The target is a bacterial helix-turn-helix domain protein: MQYKDENSLHLRKKLGLLIKNIREQKIGLSGNRLANEYGINDSNLGKIERAEIDCKFVTFWKIAEALGLKPSEFVKLLEEELGDDFKLIDE

The starting binder is a nanobody, numbered sequentially along its chain: QVQLQESGGGLVQAGGSLRLSCAASGSTSRILYMGWYRQAPGKLRELVAAISRYGVPYYADSVKGRFTISRDNAKNTVYLQMNSLKAEDTAVYYCNASLIPRGRTIDYWGQGTQVTVSS

This is the structural model for those sequences.
Amino acid sequence: MQYKDENSLHLRKKLGLLIKNIREQKIGLSGNRLANEYGINDSNLGKIERAEIDCKFVTFWKIAEALGLKPSEFVKLLEEELGDDFKLIDE
Amino acid sequence: QVQLQESGGGLVQAGGSLRLSCAASGSTSRILYMGWYRQAPGKLRELVAAISRYGVPYYADSVKGRFTISRDNAKNTVYLQMNSLKAEDTAVYYCNASLIPRGRTIDYWGQGTQVTVSS
Repeated sequence: MQYKDENSLHLRKKLGLLIKNIREQKIGLSGNRLANEYGINDSNLGKIERAEIDCKFVTFWKIAEALGLKPSEFVKLLEEELGDDFKLIDE
Repeated sequence: QVQLQESGGGLVQAGGSLRLSCAASGSTSRILYMGWYRQAPGKLRELVAAISRYGVPYYADSVKGRFTISRDNAKNTVYLQMNSLKAEDTAVYYCNASLIPRGRTIDYWGQGTQVTVSS
């Protein structure tokens, strides 16, 4: 599956780093604290930050809110991390 | 291109209260978080409180329940209400504004305001 190879891993890595960077550098919470305070499964949050699993959409929405952001802004930040030329689906 | 102006520091007795203010000016539309850090002599600068552009607050454990961060979006100003102050709260308090363009964190800092809590 091409989209599960390089492109999917790239997306998961950028998402995970974005989450970890904001959590640690801007709001100062451990992954366990963020997960517990905002109703996110804490083992899944860790795996998402390490790009070990896909982030389910409901979980994505919860993470955006836990980081104090609208989901639309969170998506925009991720798009900026990926760059204008990124395509998840190969042409 | 963000300037931060702090005010409200000073000397206060233990158990007392202070309110810090930080007004942001310049290119403020991309700011995602504003907040307060503090640094006591001989210690590392530590996060005290932050608030997102959308009003979600975050607190260090040492101040939770005693300090309240709030935001006036119309004035691009954040406030830190500090109640039940302790000697351990004595530090220089720095306002911070953060944005996250293209994988980089950009931080702007105020000059700092001294808070001294006497016993």

The site is mostly helical. It takes in the target's Ile22, Lys26 and Ile27, a helix end and loop running from Ala66 to Lys70, and a further helical stretch bearing Glu73, Leu77 and Glu80. All structures and binding effects here are model predictions, and none is an experimental finding. Each variant is compared with the current lead, initially the starting binder.

Is the Arg53Gly and Tyr54Phe variant worth synthesizing for tighter binding? Result: No, it is predicted to bind far worse. In CDR2, Arg53 only grazes target Glu73, and glycine makes no stable contact. Phe54 keeps the tyrosine's packing against target Leu69, Lys70 and Glu73, but binder Leu32 loses Glu73. A floppier loop or the missing hydroxyl could be responsible.

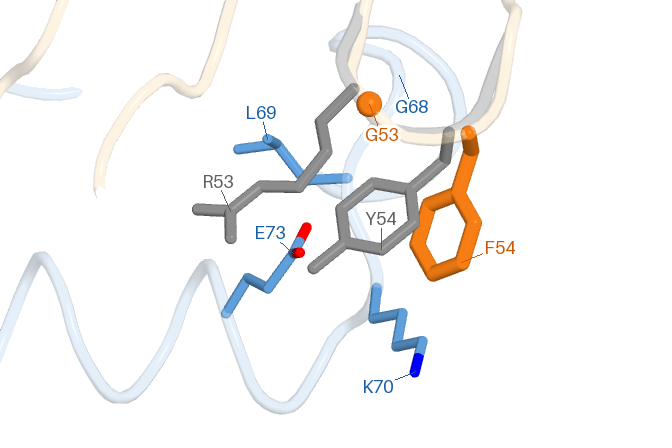
Arg53Gly and Tyr54Phe beside target Gly68, Leu69, Lys70 and Glu73, with old side chains gray, new ones orange and target residues blue. In every panel, a dashed line is a polar contact in that particular model; some don't hold up in repeat predictions, and the text doesn't count them.

Is Thr105Tyr affinity-enhancing, affinity-reducing or affinity-neutral? Result: Neutral, by prediction, so the lead stands. This CDR3 threonine hydrogen-bonds to target Gln25 and rests against Lys26. Tyrosine gives up the bond, keeps Lys26 and reaches Asn21, apparently an even trade.

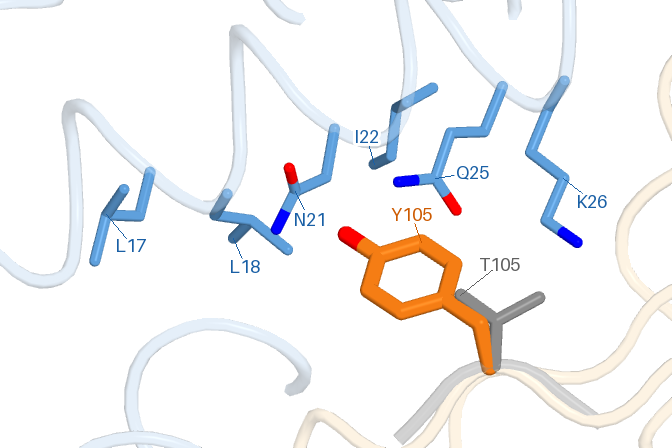
Thr105Tyr with target Asn21, Gln25 and Lys26.

Does Tyr33Leu help or hurt? Result: It hurts predicted binding badly. Tyr33, in CDR1, lies against target Ile22, Lys26 and Ile27 and hydrogen-bonds to the backbone of Leu67. With leucine, no reliable binding pose emerges. Hydrophobicity alone seems insufficient without the ring's reach and its polar tip.

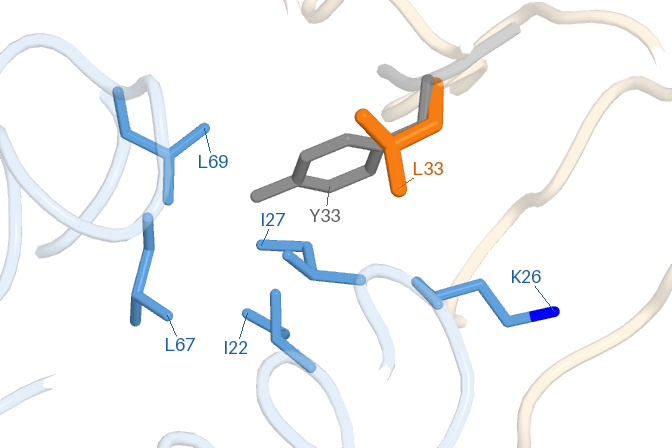
Tyr33Leu with target Ile22, Lys26, Ile27 and Leu67.

Would you keep or drop Tyr54Glu with Tyr58Leu? Result: Drop it; modelled binding suffers greatly. Two CDR2 rings go at once: Tyr54 covers target Leu69, Lys70 and Glu73, while Tyr58 touches Ile27 and hydrogen-bonds to the backbone of Ala66, Leu67 and Gly68. The variant cannot be placed with confidence, and this pair alone does not tell us which loss matters more.

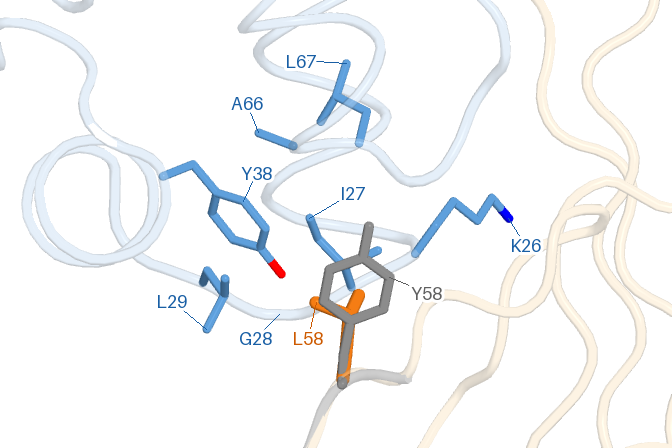
Tyr58Leu laid onto the earlier design's pose, near target Ile27, Ala66 and Leu67.

If Asp107Thr were the only difference from the current lead, would binding stay the same? Result: No, it is expected to decrease. The CDR3 aspartate's salt bridge to target Lys26 becomes a hydrogen bond from a neutral side chain. Binder Tyr58 and Tyr59 gain contacts with target Leu67 and Arg33 respectively, while binder Leu32 loses target Glu73. The lysine seems to prefer a charged partner.

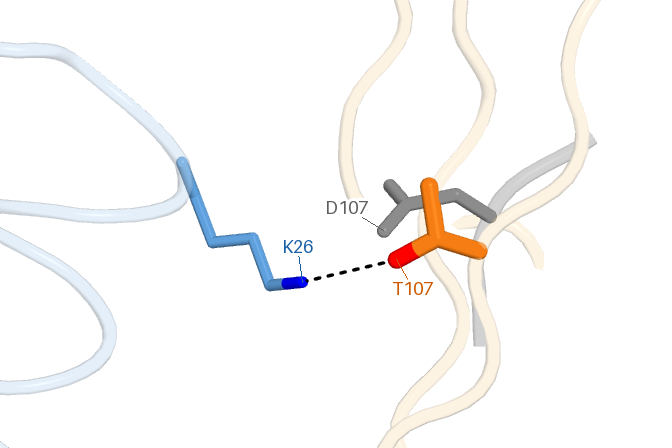
Asp107Thr with target Lys26.

Does Tyr58Arg merit synthesis as a tighter binder? Result: No, its computed binding is much poorer. Arginine still touches target Ile27 and adds a salt bridge to Glu37 and a hydrogen bond to Tyr38. However, the bonds to the target backbone at Ala66 to Gly68 vanish, and binder Tyr33 loses target Ile27. The new polar contacts apparently cannot pay for those losses.

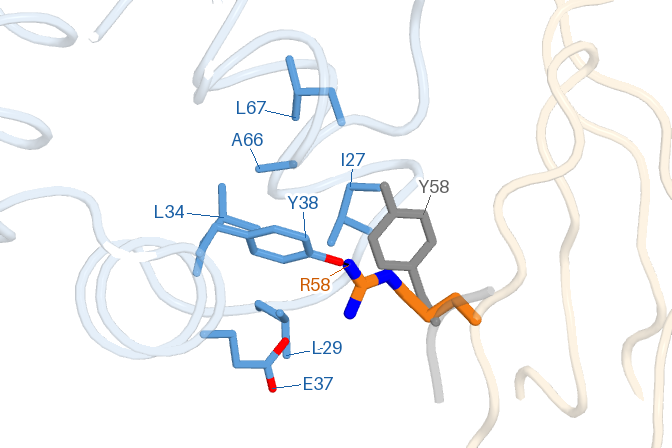
Tyr58Arg with target Ile27, Glu37, Tyr38, Ala66 and Leu67.

How would you categorise Ser52Asn with Tyr58Phe? Result: Strongly affinity-reducing in the model. Ser52, in CDR2, sits against target Gly68 and hydrogen-bonds to its backbone. Asparagine is bulkier, and phenylalanine lacks the hydroxyl with which Tyr58 bonds to the same stretch. Either change could explain why no dependable pose is found.

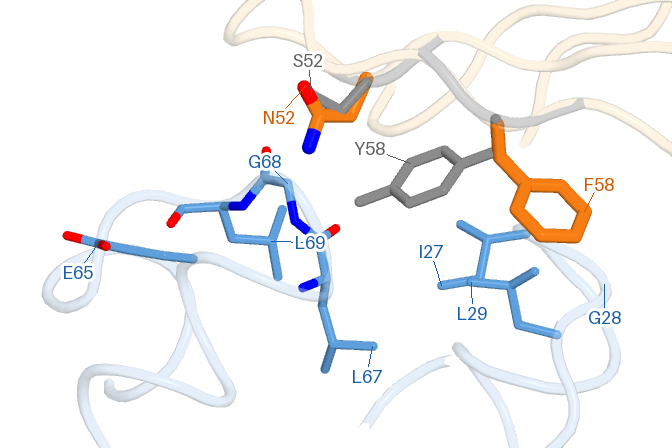
Ser52Asn and Tyr58Phe laid onto the earlier design's pose, near target Ile27, Leu67 and Gly68.

Do Tyr33Val and Pro57Leu together hurt or help? Result: They hurt, with a large predicted loss and no trustworthy pose. Valine is probably too short to span target Ile22, Lys26 and Ile27, and its side chain cannot bond to Leu67. Pro57 hardly meets target Tyr38, but it may shape CDR2, so its replacement could contribute too.

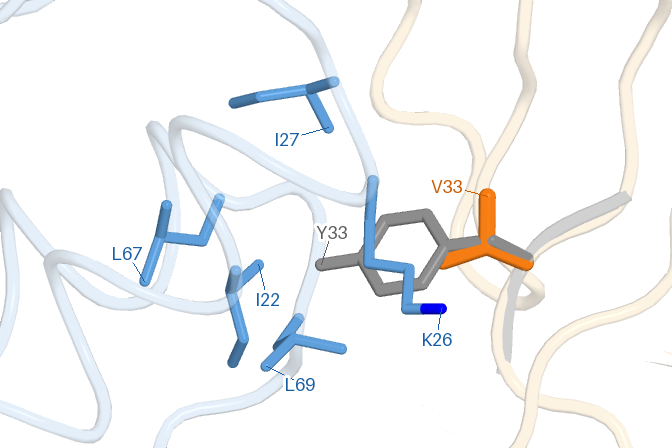
Tyr33Val laid onto the earlier design's pose, near target Ile22, Lys26, Ile27 and Leu67.

Should we keep or drop Tyr58Leu on its own? Result: Drop it; predicted binding falls sharply, and the pose is uncertain. Leucine could offer target Ile27 a greasy surface, but it offers nothing to the backbone of Ala66 to Gly68. This replacement is enough to cause a large loss without Tyr54Glu.

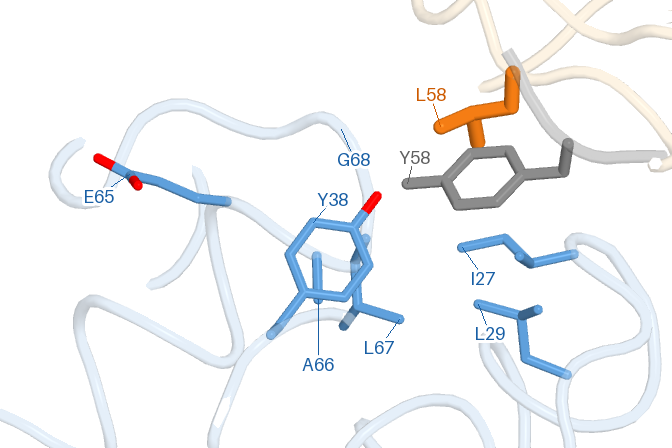
Tyr58Leu with target Ile27, Ala66, Leu67 and Gly68.

With Leu32Ser and Thr105Leu as the only differences, would binding hold steady? Result: No, it is predicted to fall a long way. In CDR1, serine loses the leucine's packing against target Glu73 and Leu77. Leu105 touches target Asn21, Gln25 and Lys26 without the threonine's hydrogen bond, and binder Ile100 gains target Leu77. Since position 105 tolerates tyrosine, Leu32Ser is the likelier cause, though it is not tested alone.

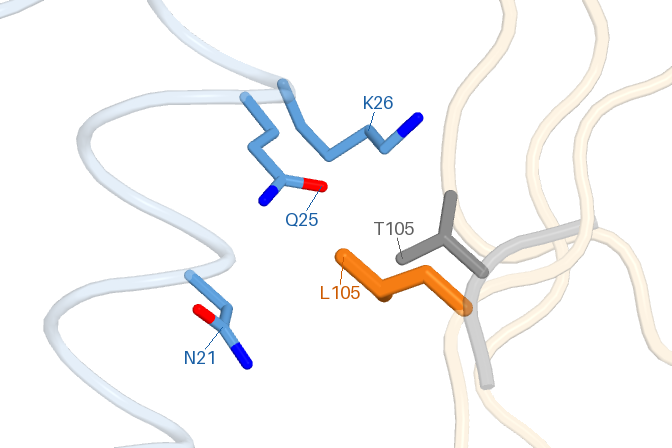
Thr105Leu with target Asn21, Gln25 and Lys26.

Is Leu32Phe with Tyr33Arg worth making for a tighter grip? Result: No, the model ranks it far lower and finds no convincing pose. Phenylalanine may crowd target Glu73 and Leu77, where leucine fits. Arginine would bring positive charge beside target Lys26 and the hydrophobic Ile22 and Ile27. Both explanations remain conjecture.

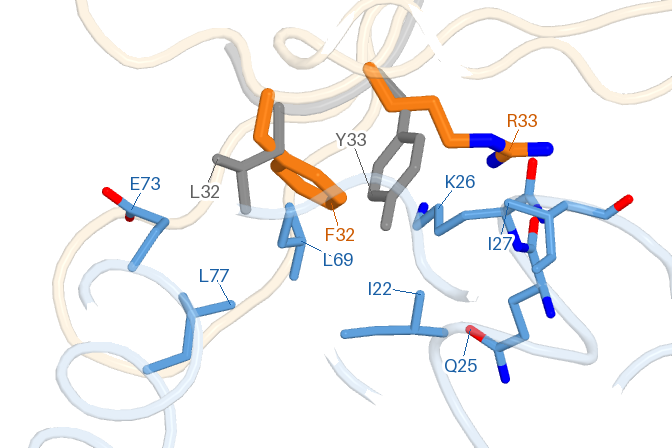
Leu32Phe and Tyr33Arg laid onto the earlier design's pose, near target Ile22, Lys26, Ile27, Glu73 and Leu77.

Does Ser52Lys count as enhancing, reducing or neutral? Result: Affinity-reducing, by a wide computed margin. The serine's close hydrogen bond to target Gly68 gives way to a complex that cannot be modelled reliably. Glycine lets a partner come right up to the backbone, which probably leaves little room for a long lysine.

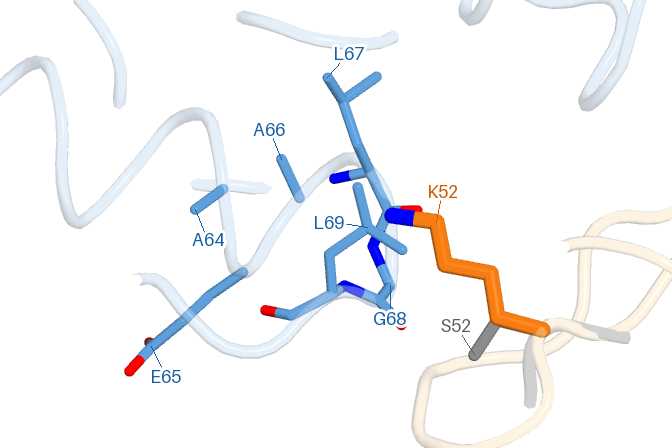
Ser52Lys laid onto the earlier design's pose, near target Leu67, Gly68 and Leu69.

Does the combination of Arg102Tyr and Thr105Tyr help or hurt? Result: It helps predicted binding, and this variant becomes the current lead. In CDR3, Arg102 only skims target Glu80, Glu81 and Asp84, whereas Tyr102 packs against Glu80 and hydrogen-bonds to it through the binder's backbone. Tyr105 trades target Gln25 and Lys26 for Asn21. Because Thr105Tyr alone is neutral, the gain probably comes from position 102, although the two may cooperate. A ring that settles on an acidic patch can apparently outdo an opposite charge that merely hovers nearby.

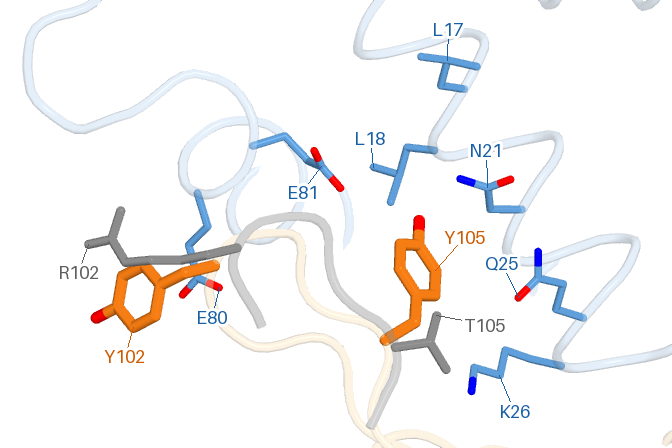
Arg102Tyr and Thr105Tyr with target Asn21, Gln25, Lys26, Glu80 and Glu81.

Would you keep Tyr54His or let it go? Result: Let it go; modelled binding weakens. In the current lead, Tyr54 lies against target Leu69, Lys70 and Glu73 and also hydrogen-bonds to Glu73. Histidine preserves all of this, so its own contacts do not explain the decline. One possible clue is that binder Leu32 again loses target Glu73.

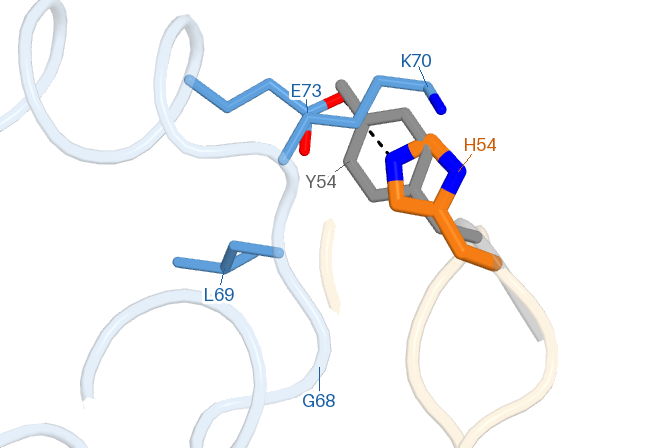
Tyr54His with target Leu69, Lys70 and Glu73.

If Ser52Arg alone separated a variant from the current lead, would binding be unchanged? Result: No, a steep drop is predicted. Arginine is rich in hydrogen-bond donors, yet no credible pose replaces the serine's fit against target Gly68. As with lysine, size is a plausible obstacle, though positive charge could be one too.

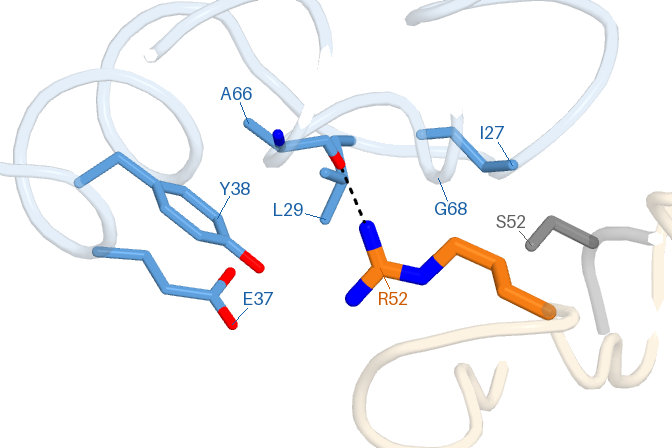
Ser52Arg with target Glu37, Tyr38, Ala66 and Gly68.

Would Ser98Ala with Tyr102Ile be worth synthesizing? Result: No, it is expected to bind less well. In CDR3, Ala98 still touches target Lys26 but lacks the serine's hydrogen bond to it. Ile102 scarcely reaches target Glu80 and Glu81, losing both the tyrosine's packing and the backbone bond. The cost cannot be divided between the two.

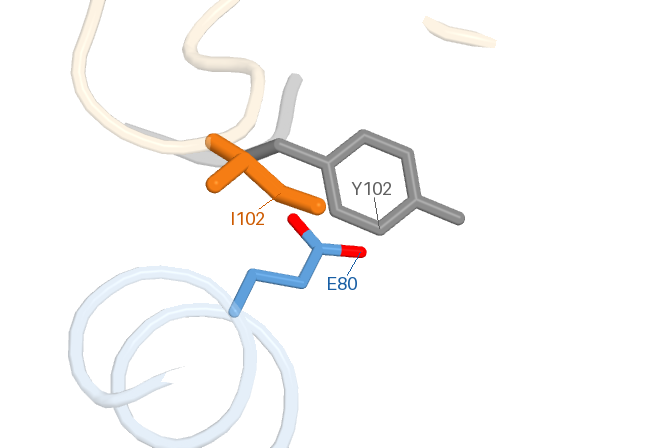
Tyr102Ile with target Glu80.

Which category fits Arg53Lys: enhancing, reducing or neutral? Result: Affinity-enhancing, by prediction, and it joins Tyr102 and Tyr105 in the current lead. Where arginine only brushes target Glu73, lysine forms a salt bridge, while binder Tyr58 gives up a contact with target Leu29. The charge is unchanged, so the benefit likely comes from how the shorter side chain positions it.

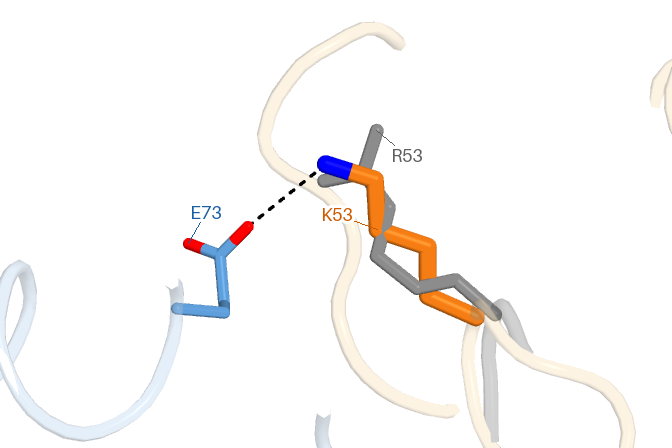
Arg53Lys with target Glu73.

Is binding hurt or helped by Ser52Glu? Result: Hurt, and severely so in the model, which yields no reliable pose. Glutamate replaces the small hydroxyl at target Gly68 with a longer, acidic group, a poor partner for backbone carbonyls. Since both charges fare badly here, limited space is the simplest shared explanation.

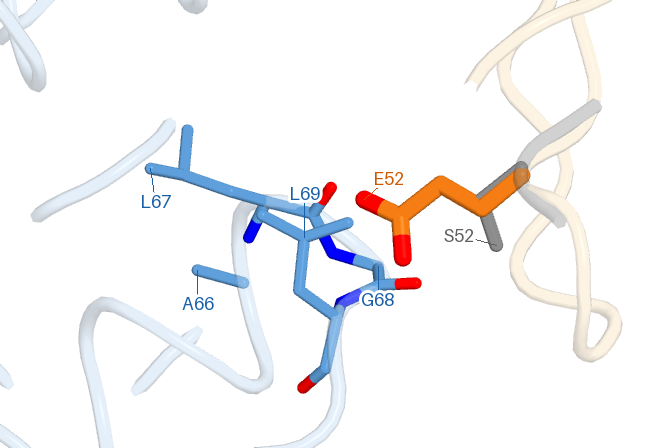
Ser52Glu laid onto the earlier design's pose, near target Leu67, Gly68 and Leu69.

Do we keep or drop Tyr33Phe with Tyr58Asn? Result: Drop it; computed binding is far weaker, and the pose is in doubt. Phe33 retains a ring for target Ile22, Lys26 and Ile27 but has no hydroxyl for the Leu67 backbone. Asn58 is polar but probably too short to reproduce the tyrosine's bonds to target Ala66 through Gly68. With both changed, we cannot tell whether phenylalanine alone would serve at position 33.

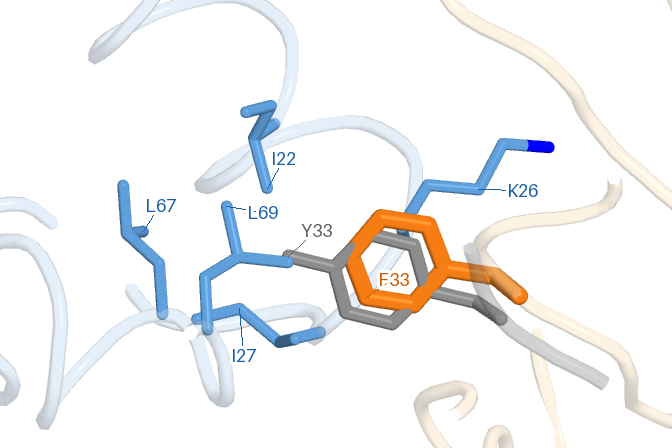
Tyr33Phe with target Ile22, Lys26, Ile27 and Leu67.

The best design overall carries Arg53Lys, Arg102Tyr and Thr105Tyr. It is predicted to bind far better than the starting nanobody, and its interface is modelled with confidence.

Its sequence is: QVQLQESGGGLVQAGGSLRLSCAASGSTSRILYMGWYRQAPGKLRELVAAISKYGVPYYADSVKGRFTISRDNAKNTVYLQMNSLKAEDTAVYYCNASLIPYGRYIDYWGQGTQVTVSS

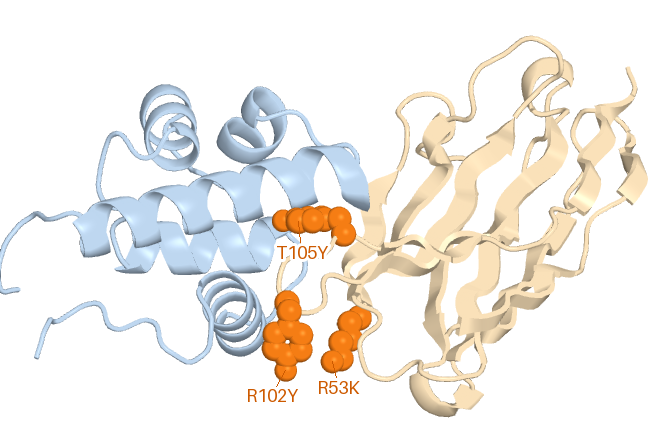
The whole final complex, with the target pale blue, the binder pale orange and the side chains that differ from the start as orange spheres.

So what does this target want from a binder? The predictions favor, above all, a close fit to the target backbone from Ala66 to Gly68 and the neighbouring Ile22 and Ile27. Binder Tyr33 and Tyr58 each supply a ring for packing and a hydroxyl for the backbone, and the small Ser52 fits against target Gly68. Every variant that alters one of these three ranks far lower.

Around that core, the predictions favor binder Leu32 against target Glu73 and Leu77, Tyr54 over target Leu69, Lys70 and Glu73, and Tyr102 against target Glu80. They also favor well-placed charges, with binder Lys53 pairing with target Glu73 and binder Asp107 with target Lys26. Binder position 105 is more forgiving and accepts threonine or tyrosine.

The changes to avoid, on these predictions, are enlarging Ser52, removing the charge at position 107, and trading the tyrosines at 33 and 58 for aliphatic or charged side chains, even when the trade offers a new salt bridge.